The target was a DUF192 domain-containing protein from Ralstonia, possibly just one domain of it, and the binder was a 65-residue helical minibinder.

Target sequence: MPLRFTHRLHVAGADMDCRVALAQSFLQRLRGLLGHPPLRAGQALWLARCSSIHTLGMRYPIDVVFLNRAGQVTKVCEAVPPLAARGSFGAASALEFRAGEAARLGIQPGMHVAWTN

Starting binder: NIKLEMAQLEYRFLAGLHKDVSDMLARKEAEGNDQEEIDEAKELLETIERHMAKAARRIKKELNA

The two are predicted to dock like this:
């Protein structure tokens, strides 16, 4: 089942030329990236209603960006290895990227993140 | 052997996930609704099964190393 990267990511109001797939349903959130090829540059997965993530079942590192309910970055976790867990107090959702992508896009705590269809 | 431990953890995680999705699928089929969600669950189960098979092969490989 392929992820659909249809939304465009905006960081601090700027279009980052990055496409977002949304994981909103229980099954989508439970699956995450399982069975998907590694994310590429310019791709992100957004997990709704998520304050913590784990990389059990992953074979490669990822970047994780936690967002509060207002869409502000609460924490950036770079190169999270397989078999790890990360969380952020106050987080309401998370973005997952290939390792290195959060730095390439300049994403830092406090910045506002949104996406458009 | 870190490779063996990683493969074993992966397998146990996938087996638990398989059970959770299987239980959800059974409930959805009994309700007779949400065909799109039923199809998604079936496809996810197939994906999980493929990854479990890969993890099982890695476990066997590391035990023979």
């Amino acid at each position: 089942m392929p992820l659909r990267f249809t939304h465009r990511l905006h960081v601090a109001g700027a279009d980052m030329d990055c496409r977002v797939a949304l994981a909103q349903s229980f099954l989508q959130r439970l699956r995450g990236l399982l069975g998907h090829p590694p994310l590429r540059a310019g791709q992100a997965l957004w997990l709704a209603r998520c304050s913590s993530i784990h990389t059990l079942g992953m074979r490669y590192p990822i970047d994780v960006v936690f967002l509060n309910r207002a869409g502000q970055v609460t924490k950036v976790c770079e190169a999270v290895p397989p078999l790890a867990a990360r969380g952020s107090f106050g987080a309401a959702s998370a973005l997952e990227f290939r390792a290195g992508e959060a730095a390439r896009l300049g994403i830092q705590p406090g910045m506002h993140v949104a996406w458009t269809n | 052997n870190i490779k063996l431990e990683m493969a074993q953890l992966e397998y146990r995680f996938l087996a638990g996930l398989h059970k959770d999705v299987s239980d959800m699928l059974a409930r959805k089929e009994a309700e007779g609704n949400d065909q799109e969600e039923i199809d998604e669950a079936k496809e996810l189960l197939e994906t999980i099964e493929r990854h479990m098979a890969k993890a099982a092969r890695r476990i066997k490989k590391e035990l023979n190393a």

The site on the target combined a helix bearing Phe26, Leu27, Leu30 and Arg31, a strand bearing His54, and loops that included Met1, Leu34, Gly35, Leu56 to Arg59, and Leu83. Every structure here was predicted and every binding outcome computed, with nothing measured.

## Mutant 1: positions 10, 17 and 43

The binder received aspartate in place of Glu10, phenylalanine in place of Leu17 and serine in place of Glu43. The starting design could not be placed reliably on the target, so its contacts were unknown. In the prediction, these mutations seemed to hurt binding and were dropped. The mutant's placement was also uncertain, leaving the loss unexplained.

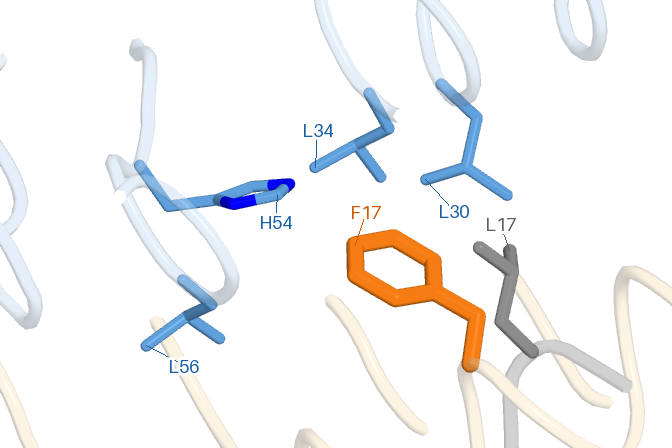
Phenylalanine (orange) in place of Leu17 (gray), with target Leu30, Leu34, His54 and Leu56 (blue). Here and below, any dashes link polar atoms that lie close in one sampled model; only those that persist from model to model count as bonds in the text.

## Mutant 2: position 10

Glutamine in place of Glu10 removed a charge from the first helix while preserving length. The mutant was predicted to keep roughly the affinity of the running best and was not adopted. Its contacts remained unresolved, but the charge appeared dispensable here.

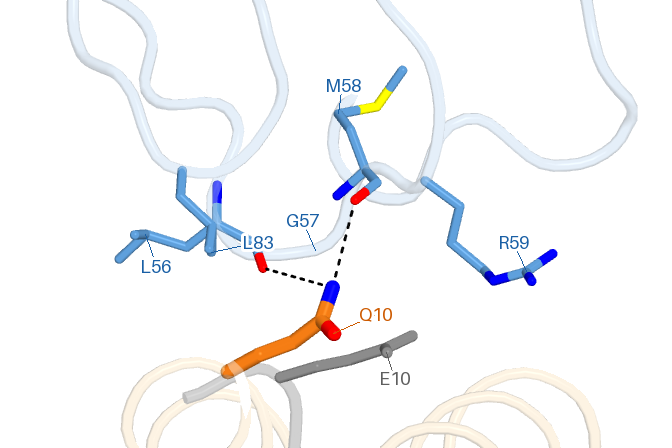
Glutamine in place of Glu10, with target Leu56 to Arg59 and Leu83.

## Mutant 3: position 14

Valine in place of Leu14 shortened a hydrophobic side chain on the first helix. Predicted affinity decreased, so leucine stayed. No reliable pose emerged, though valine's shorter reach or poorer fit to a helix may have mattered.

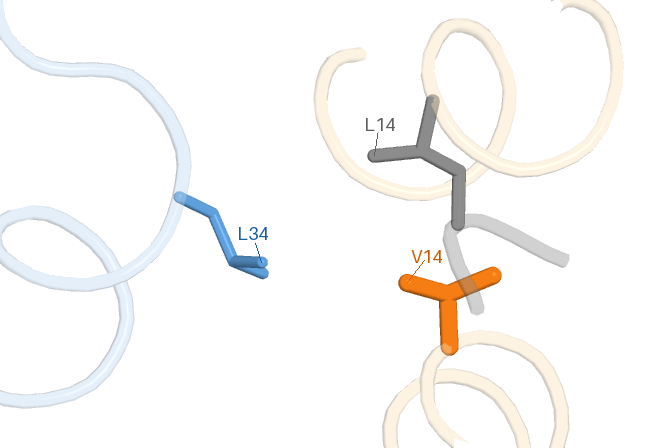
Valine in place of Leu14, with target Leu34.

## Mutant 4: position 24

Tyrosine in place of Met24 exchanged a flexible chain for an aromatic ring. It seemed to help modelled binding greatly, and this mutant became the running best. The binder now took a well-defined pose, with Tyr24 against target Phe26 and Leu27. A broad ring on this hydrophobic pair probably supplied an anchor.

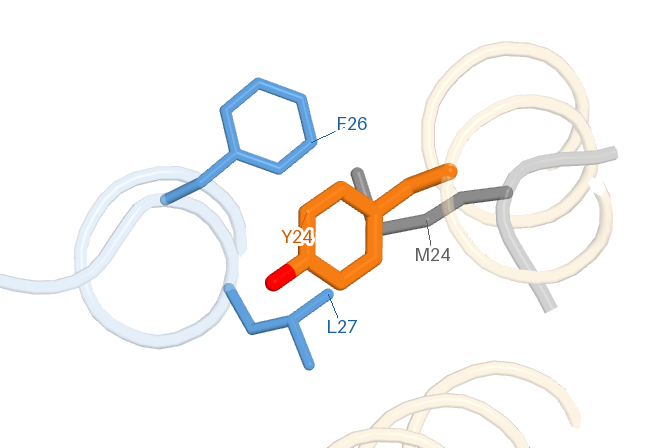
Tyrosine in place of Met24, with target Phe26 and Leu27.

## Mutant 5: positions 21 and 51

Alanine went in place of Val21, which had grazed target Leu27 and Leu30, and phenylalanine in place of His51, which had rested on target Leu34. The mutant was predicted to gain affinity, and both mutations were kept.

Phe51 covered target Leu34 and Gly35, while Ala21 only brushed target Leu30. Binder Glu10 and Asp20 gained contacts with target Gly57 and Leu30, respectively. A less polar ring or a closer fit could have contributed.

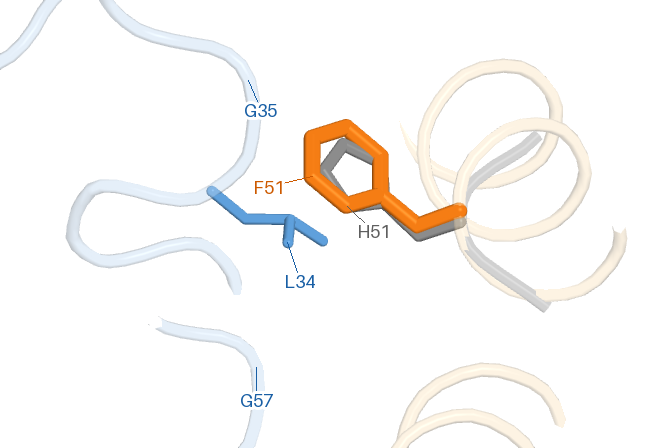
Phenylalanine in place of His51, with target Leu34, Gly35 and Gly57.

## Mutant 6: positions 17, 44 and 51

This mutant carried tyrosine in place of Leu17, aspartate in place of Leu44 and isoleucine in place of Phe51. On the target, both leucines had touched Leu30, the second also Arg31, and the phenylalanine Leu34 and Gly35. Computed affinity fell sharply, and the pose became uncertain. Burying aspartate's charge against a leucine was one plausible cost among several.

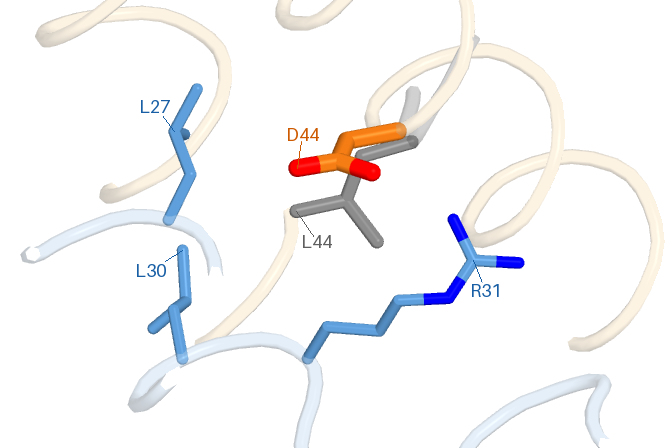
Aspartate in place of Leu44, overlaid on the earlier pose, with target Leu27, Leu30 and Arg31.

## Mutant 7: positions 6 and 21

Leucine went in place of Met6, which had lain against target Leu83, and tryptophan in place of Ala21, at the edge of target Leu30. The pair seemed to hurt predicted binding badly. No dependable pose remained, perhaps because tryptophan overfilled the space that alanine had occupied.

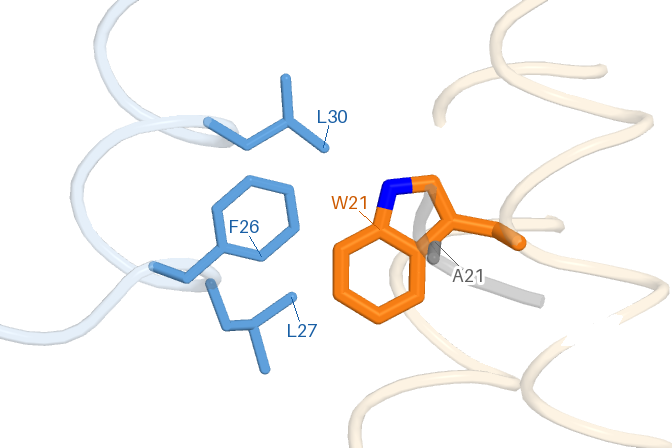
Tryptophan in place of Ala21, with target Phe26, Leu27 and Leu30.

## Mutant 8: positions 14, 40 and 58

The mutations were valine in place of Leu14, leucine in place of Glu40 and glutamate in place of Arg58. The old residues had, respectively, pressed on target Leu34, skimmed target Leu27 and sat near the similarly charged target Arg59. The mutant was expected to lose much of its affinity, and it could not be placed reliably. Valine had already been unfavorable alone, so it probably shared the blame.

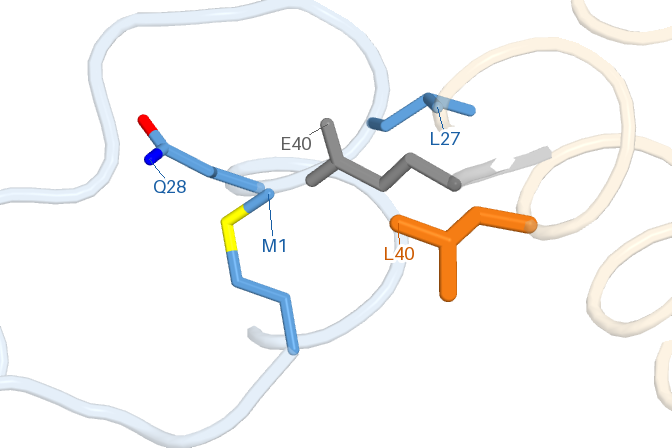
Leucine in place of Glu40, with target Met1, Leu27 and Gln28.

## Mutant 9: positions 21 and 24

Tyrosine in place of Ala21 and isoleucine in place of Tyr24 moved the ring about one helical turn. The alanine had grazed target Leu30, and the old tyrosine had covered target Phe26 and Leu27. Modelled affinity dropped steeply, and the binder lost its defined pose. Crowding at 21, removal of the anchor at 24, or both could have been responsible.

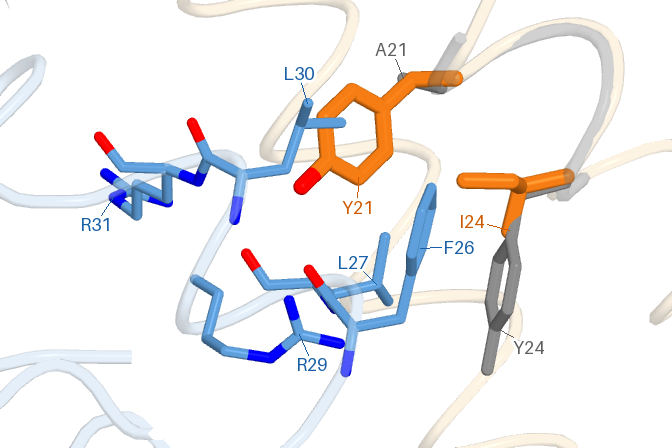
Tyrosine in place of Ala21 and isoleucine in place of Tyr24, overlaid on the earlier pose, with target Phe26, Leu27 and Leu30.

## Mutant 10: positions 10 and 44

Asparagine went in place of Glu10, which had touched target Gly57 and formed a salt bridge with target Arg59. Valine went in place of Leu44, which had leaned on target Leu30 and Arg31. Together they seemed very damaging to predicted binding.

Asn10 met target Leu56 instead, while Val44 kept leucine's partners and added target Leu27. Binder Asp20 and Phe51 lost target Leu30 and Gly35, respectively, suggesting a poorer fit despite new contacts on target Leu34.

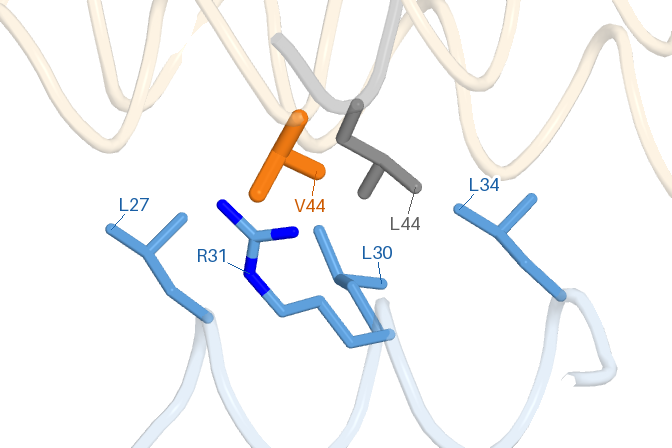
Valine in place of Leu44, with target Leu27, Leu30, Arg31 and Leu34.

## Mutant 11: positions 10, 41 and 58

This mutant had threonine in place of Glu10, valine in place of Ala41 and glutamate in place of Arg58. On the target, the old glutamate had engaged Gly57 and Arg59, the alanine had touched Leu27, and the arginine had lain near Arg59. A large loss of affinity was predicted.

The binder shifted, with Thr10 on target Leu56, Val41 scarcely reaching target Leu27, and Met6 leaving target Leu83. Glu58 found no lasting partner, so the charge reversal apparently did not replace the lost salt bridge.

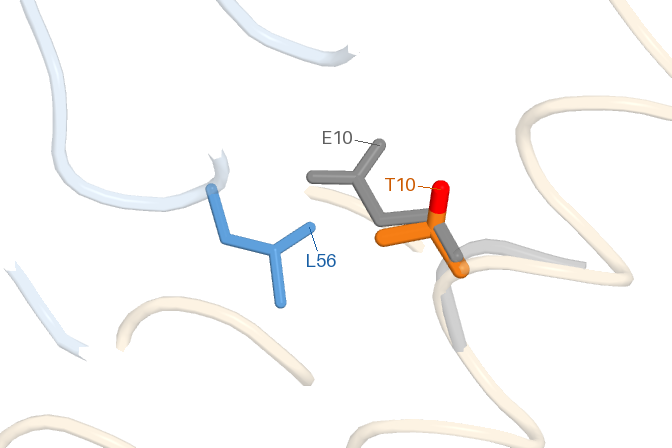
Threonine in place of Glu10, with the old binder overlaid on the new pose and target Leu56 drawn.

## Mutant 12: positions 43 and 44

Aspartate went in place of Glu43, a salt-bridge partner of target Arg31, and phenylalanine in place of Leu44, which had contacted target Leu30 and Arg31. Predicted affinity decreased greatly. Yet the salt bridge survived, and Phe44 additionally reached target Leu27 and Leu34. Binder Ala41 lost target Leu27, which hinted at crowding, but the contacts did not explain so large a drop.

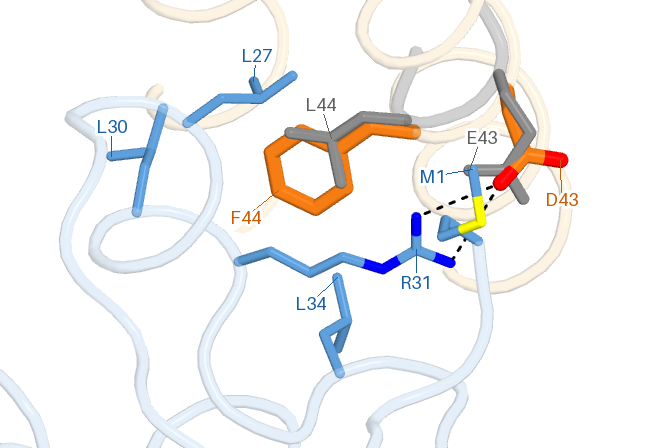
Phenylalanine in place of Leu44 and aspartate in place of Glu43, with target Leu27, Leu30, Arg31 and Leu34.

## Mutant 13: positions 13, 40 and 44

The binder took leucine in place of Phe13, leucine in place of Glu40 and tryptophan in place of Leu44. Their target partners had been, in order, His54 and Leu56, Leu27 (faintly), and Leu30 and Arg31. The combination seemed to hurt computed binding severely and left no clear pose. Excess bulk at 44 was a plausible cause, though not an isolated one.

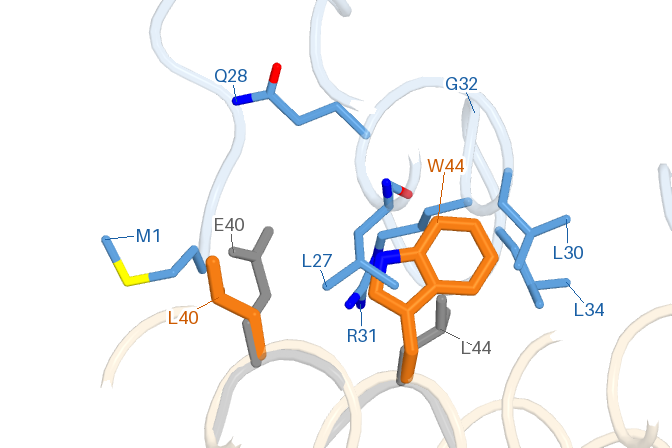
Tryptophan in place of Leu44 and leucine in place of Glu40, overlaid on the earlier pose, with target Leu27, Leu30 and Arg31.

## Mutant 14: positions 17 and 48

Tryptophan went in place of both Leu17, which had rested on target Leu30, and Ile48, which had just reached target Leu34. The mutant was predicted to bind far more weakly and had no settled position. Two large rings may have held the helices off the target.

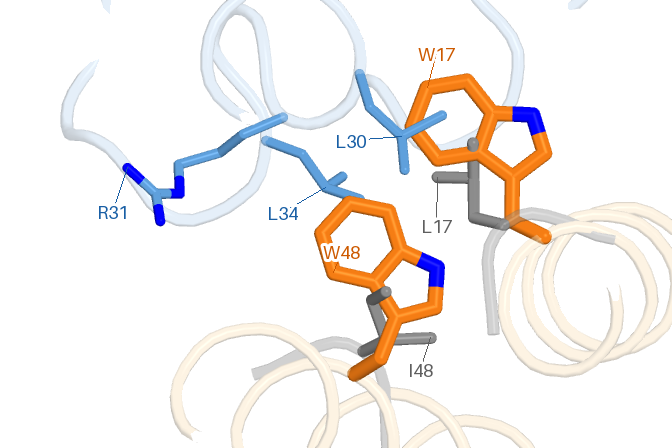
Tryptophan in place of Leu17 and Ile48, with target Leu30, Arg31 and Leu34.

## Mutant 15: positions 17 and 24

Lysine went in place of Leu17, beside target Leu30, and phenylalanine in place of Tyr24, on target Phe26 and Leu27. Modelled affinity increased, and this design replaced mutant 5 as the running best.

Lys17 still lay against target Leu30 and also hydrogen-bonded to its backbone, as lysine's hydrocarbon stem and amine tip allow. Phe24 kept both partners without a hydroxyl. The new bond may have helped, but neither mutation was tested alone.

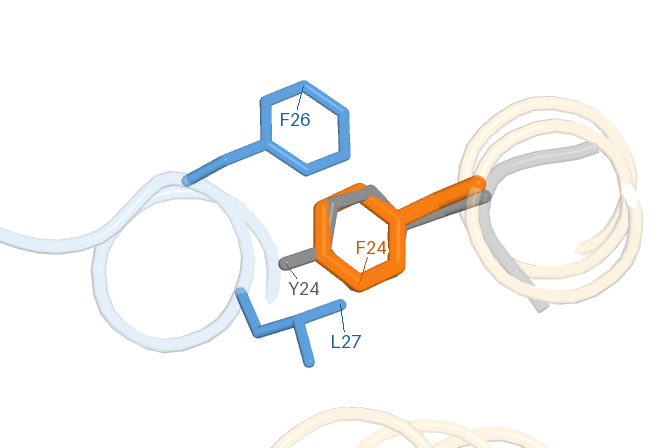
Phenylalanine in place of Tyr24, with target Phe26 and Leu27.

## Mutant 16: positions 10, 13 and 47

The mutations were arginine in place of Glu10, methionine in place of Phe13 and valine in place of Thr47. Their target partners had been, in order, Gly57 and Arg59, His54 and Leu56, and Leu34. The set seemed to help predicted binding and was carried forward.

Arg10 hydrogen-bonded to the backbone of target Leu56 and Met58, possibly offsetting repulsion from target Arg59. Met13 and Val47 kept the earlier contacts, with valine offering target Leu34 a wholly nonpolar surface. Binder Glu43 gained a hydrogen bond to the backbone of target Met1. The credit could not be divided.

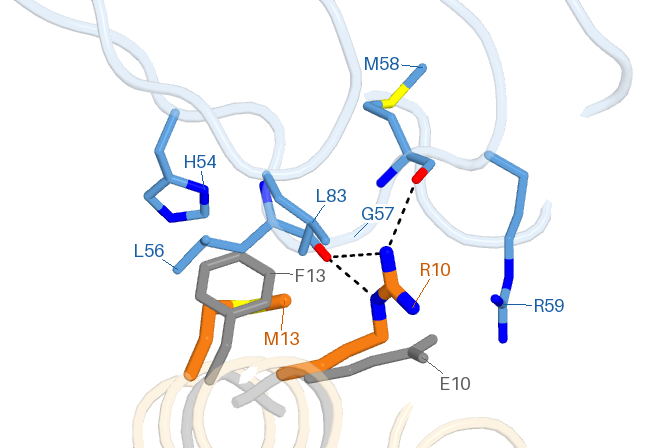
Arginine in place of Glu10 and methionine in place of Phe13, with target His54 and Leu56 to Arg59.

## Mutant 17: positions 13 and 51

Isoleucine went in place of Met13, which had spanned target His54 and Leu56, and arginine in place of Phe51, which had covered target Leu34 and Gly35. The mutant was predicted to lose affinity and was set aside.

Ile13 retained only target Leu56, and Arg51 only target Leu34. Binder Arg10 lost its bond to target Met58, and binder Lys54 approached target Arg59. Thinner packing and added repulsion could both have contributed.

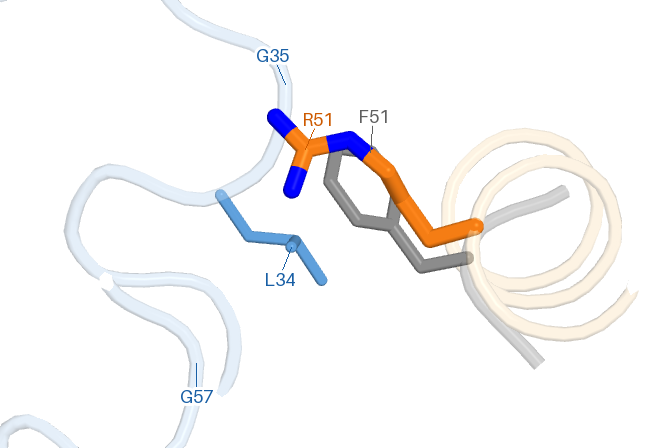
Arginine in place of Phe51, with target Leu34, Gly35 and Gly57.

## What the predictions favored

Mutant 16 ranked highest overall, with predicted binding far better than that of the start.

Final binder: NIKLEMAQLRYRMLAGKHKDASDFLARKEAEGNDQEEIDEAKELLEVIERFMAKAARRIKKELNA

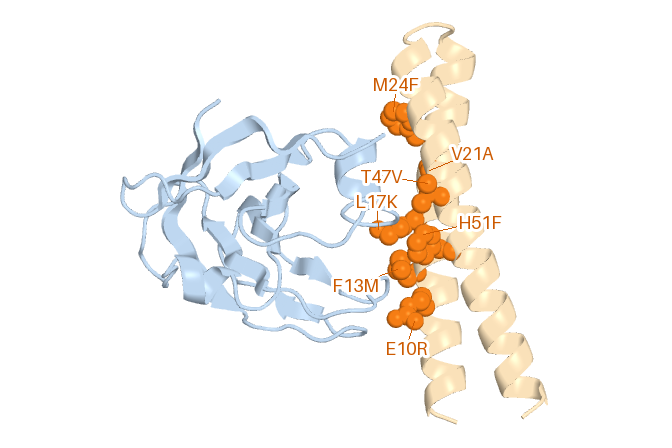
The final complex, with the target pale blue, the binder pale orange and side chains that differ from the start as orange spheres.

The predictions most clearly favored an aromatic ring at binder position 24, against target Phe26 and Leu27. They also favored nonpolar cover for the nearby target leucines, with binder Ala41 on Leu27, binder Leu44 on Leu30, and binder Leu14, Val47 and Phe51 around Leu34. Methionine or phenylalanine at binder position 13 spanned target His54 and Leu56, while binder Met6 reached target Leu83. Long hydrogen-bond donors, arginine at binder position 10 and lysine at 17, suited the target's accessible backbone.

In the binder, the predictions disfavored valine at 14, short polar residues at 10, aromatic rings at 17 or 21, and every tested replacement for Leu44. Only the first was isolated, so the others remained patterns drawn from combined mutations. Overall, the favored binder paired an aromatic anchor with snug hydrophobic packing and long polar side chains, without extra bulk in the middle of the interface.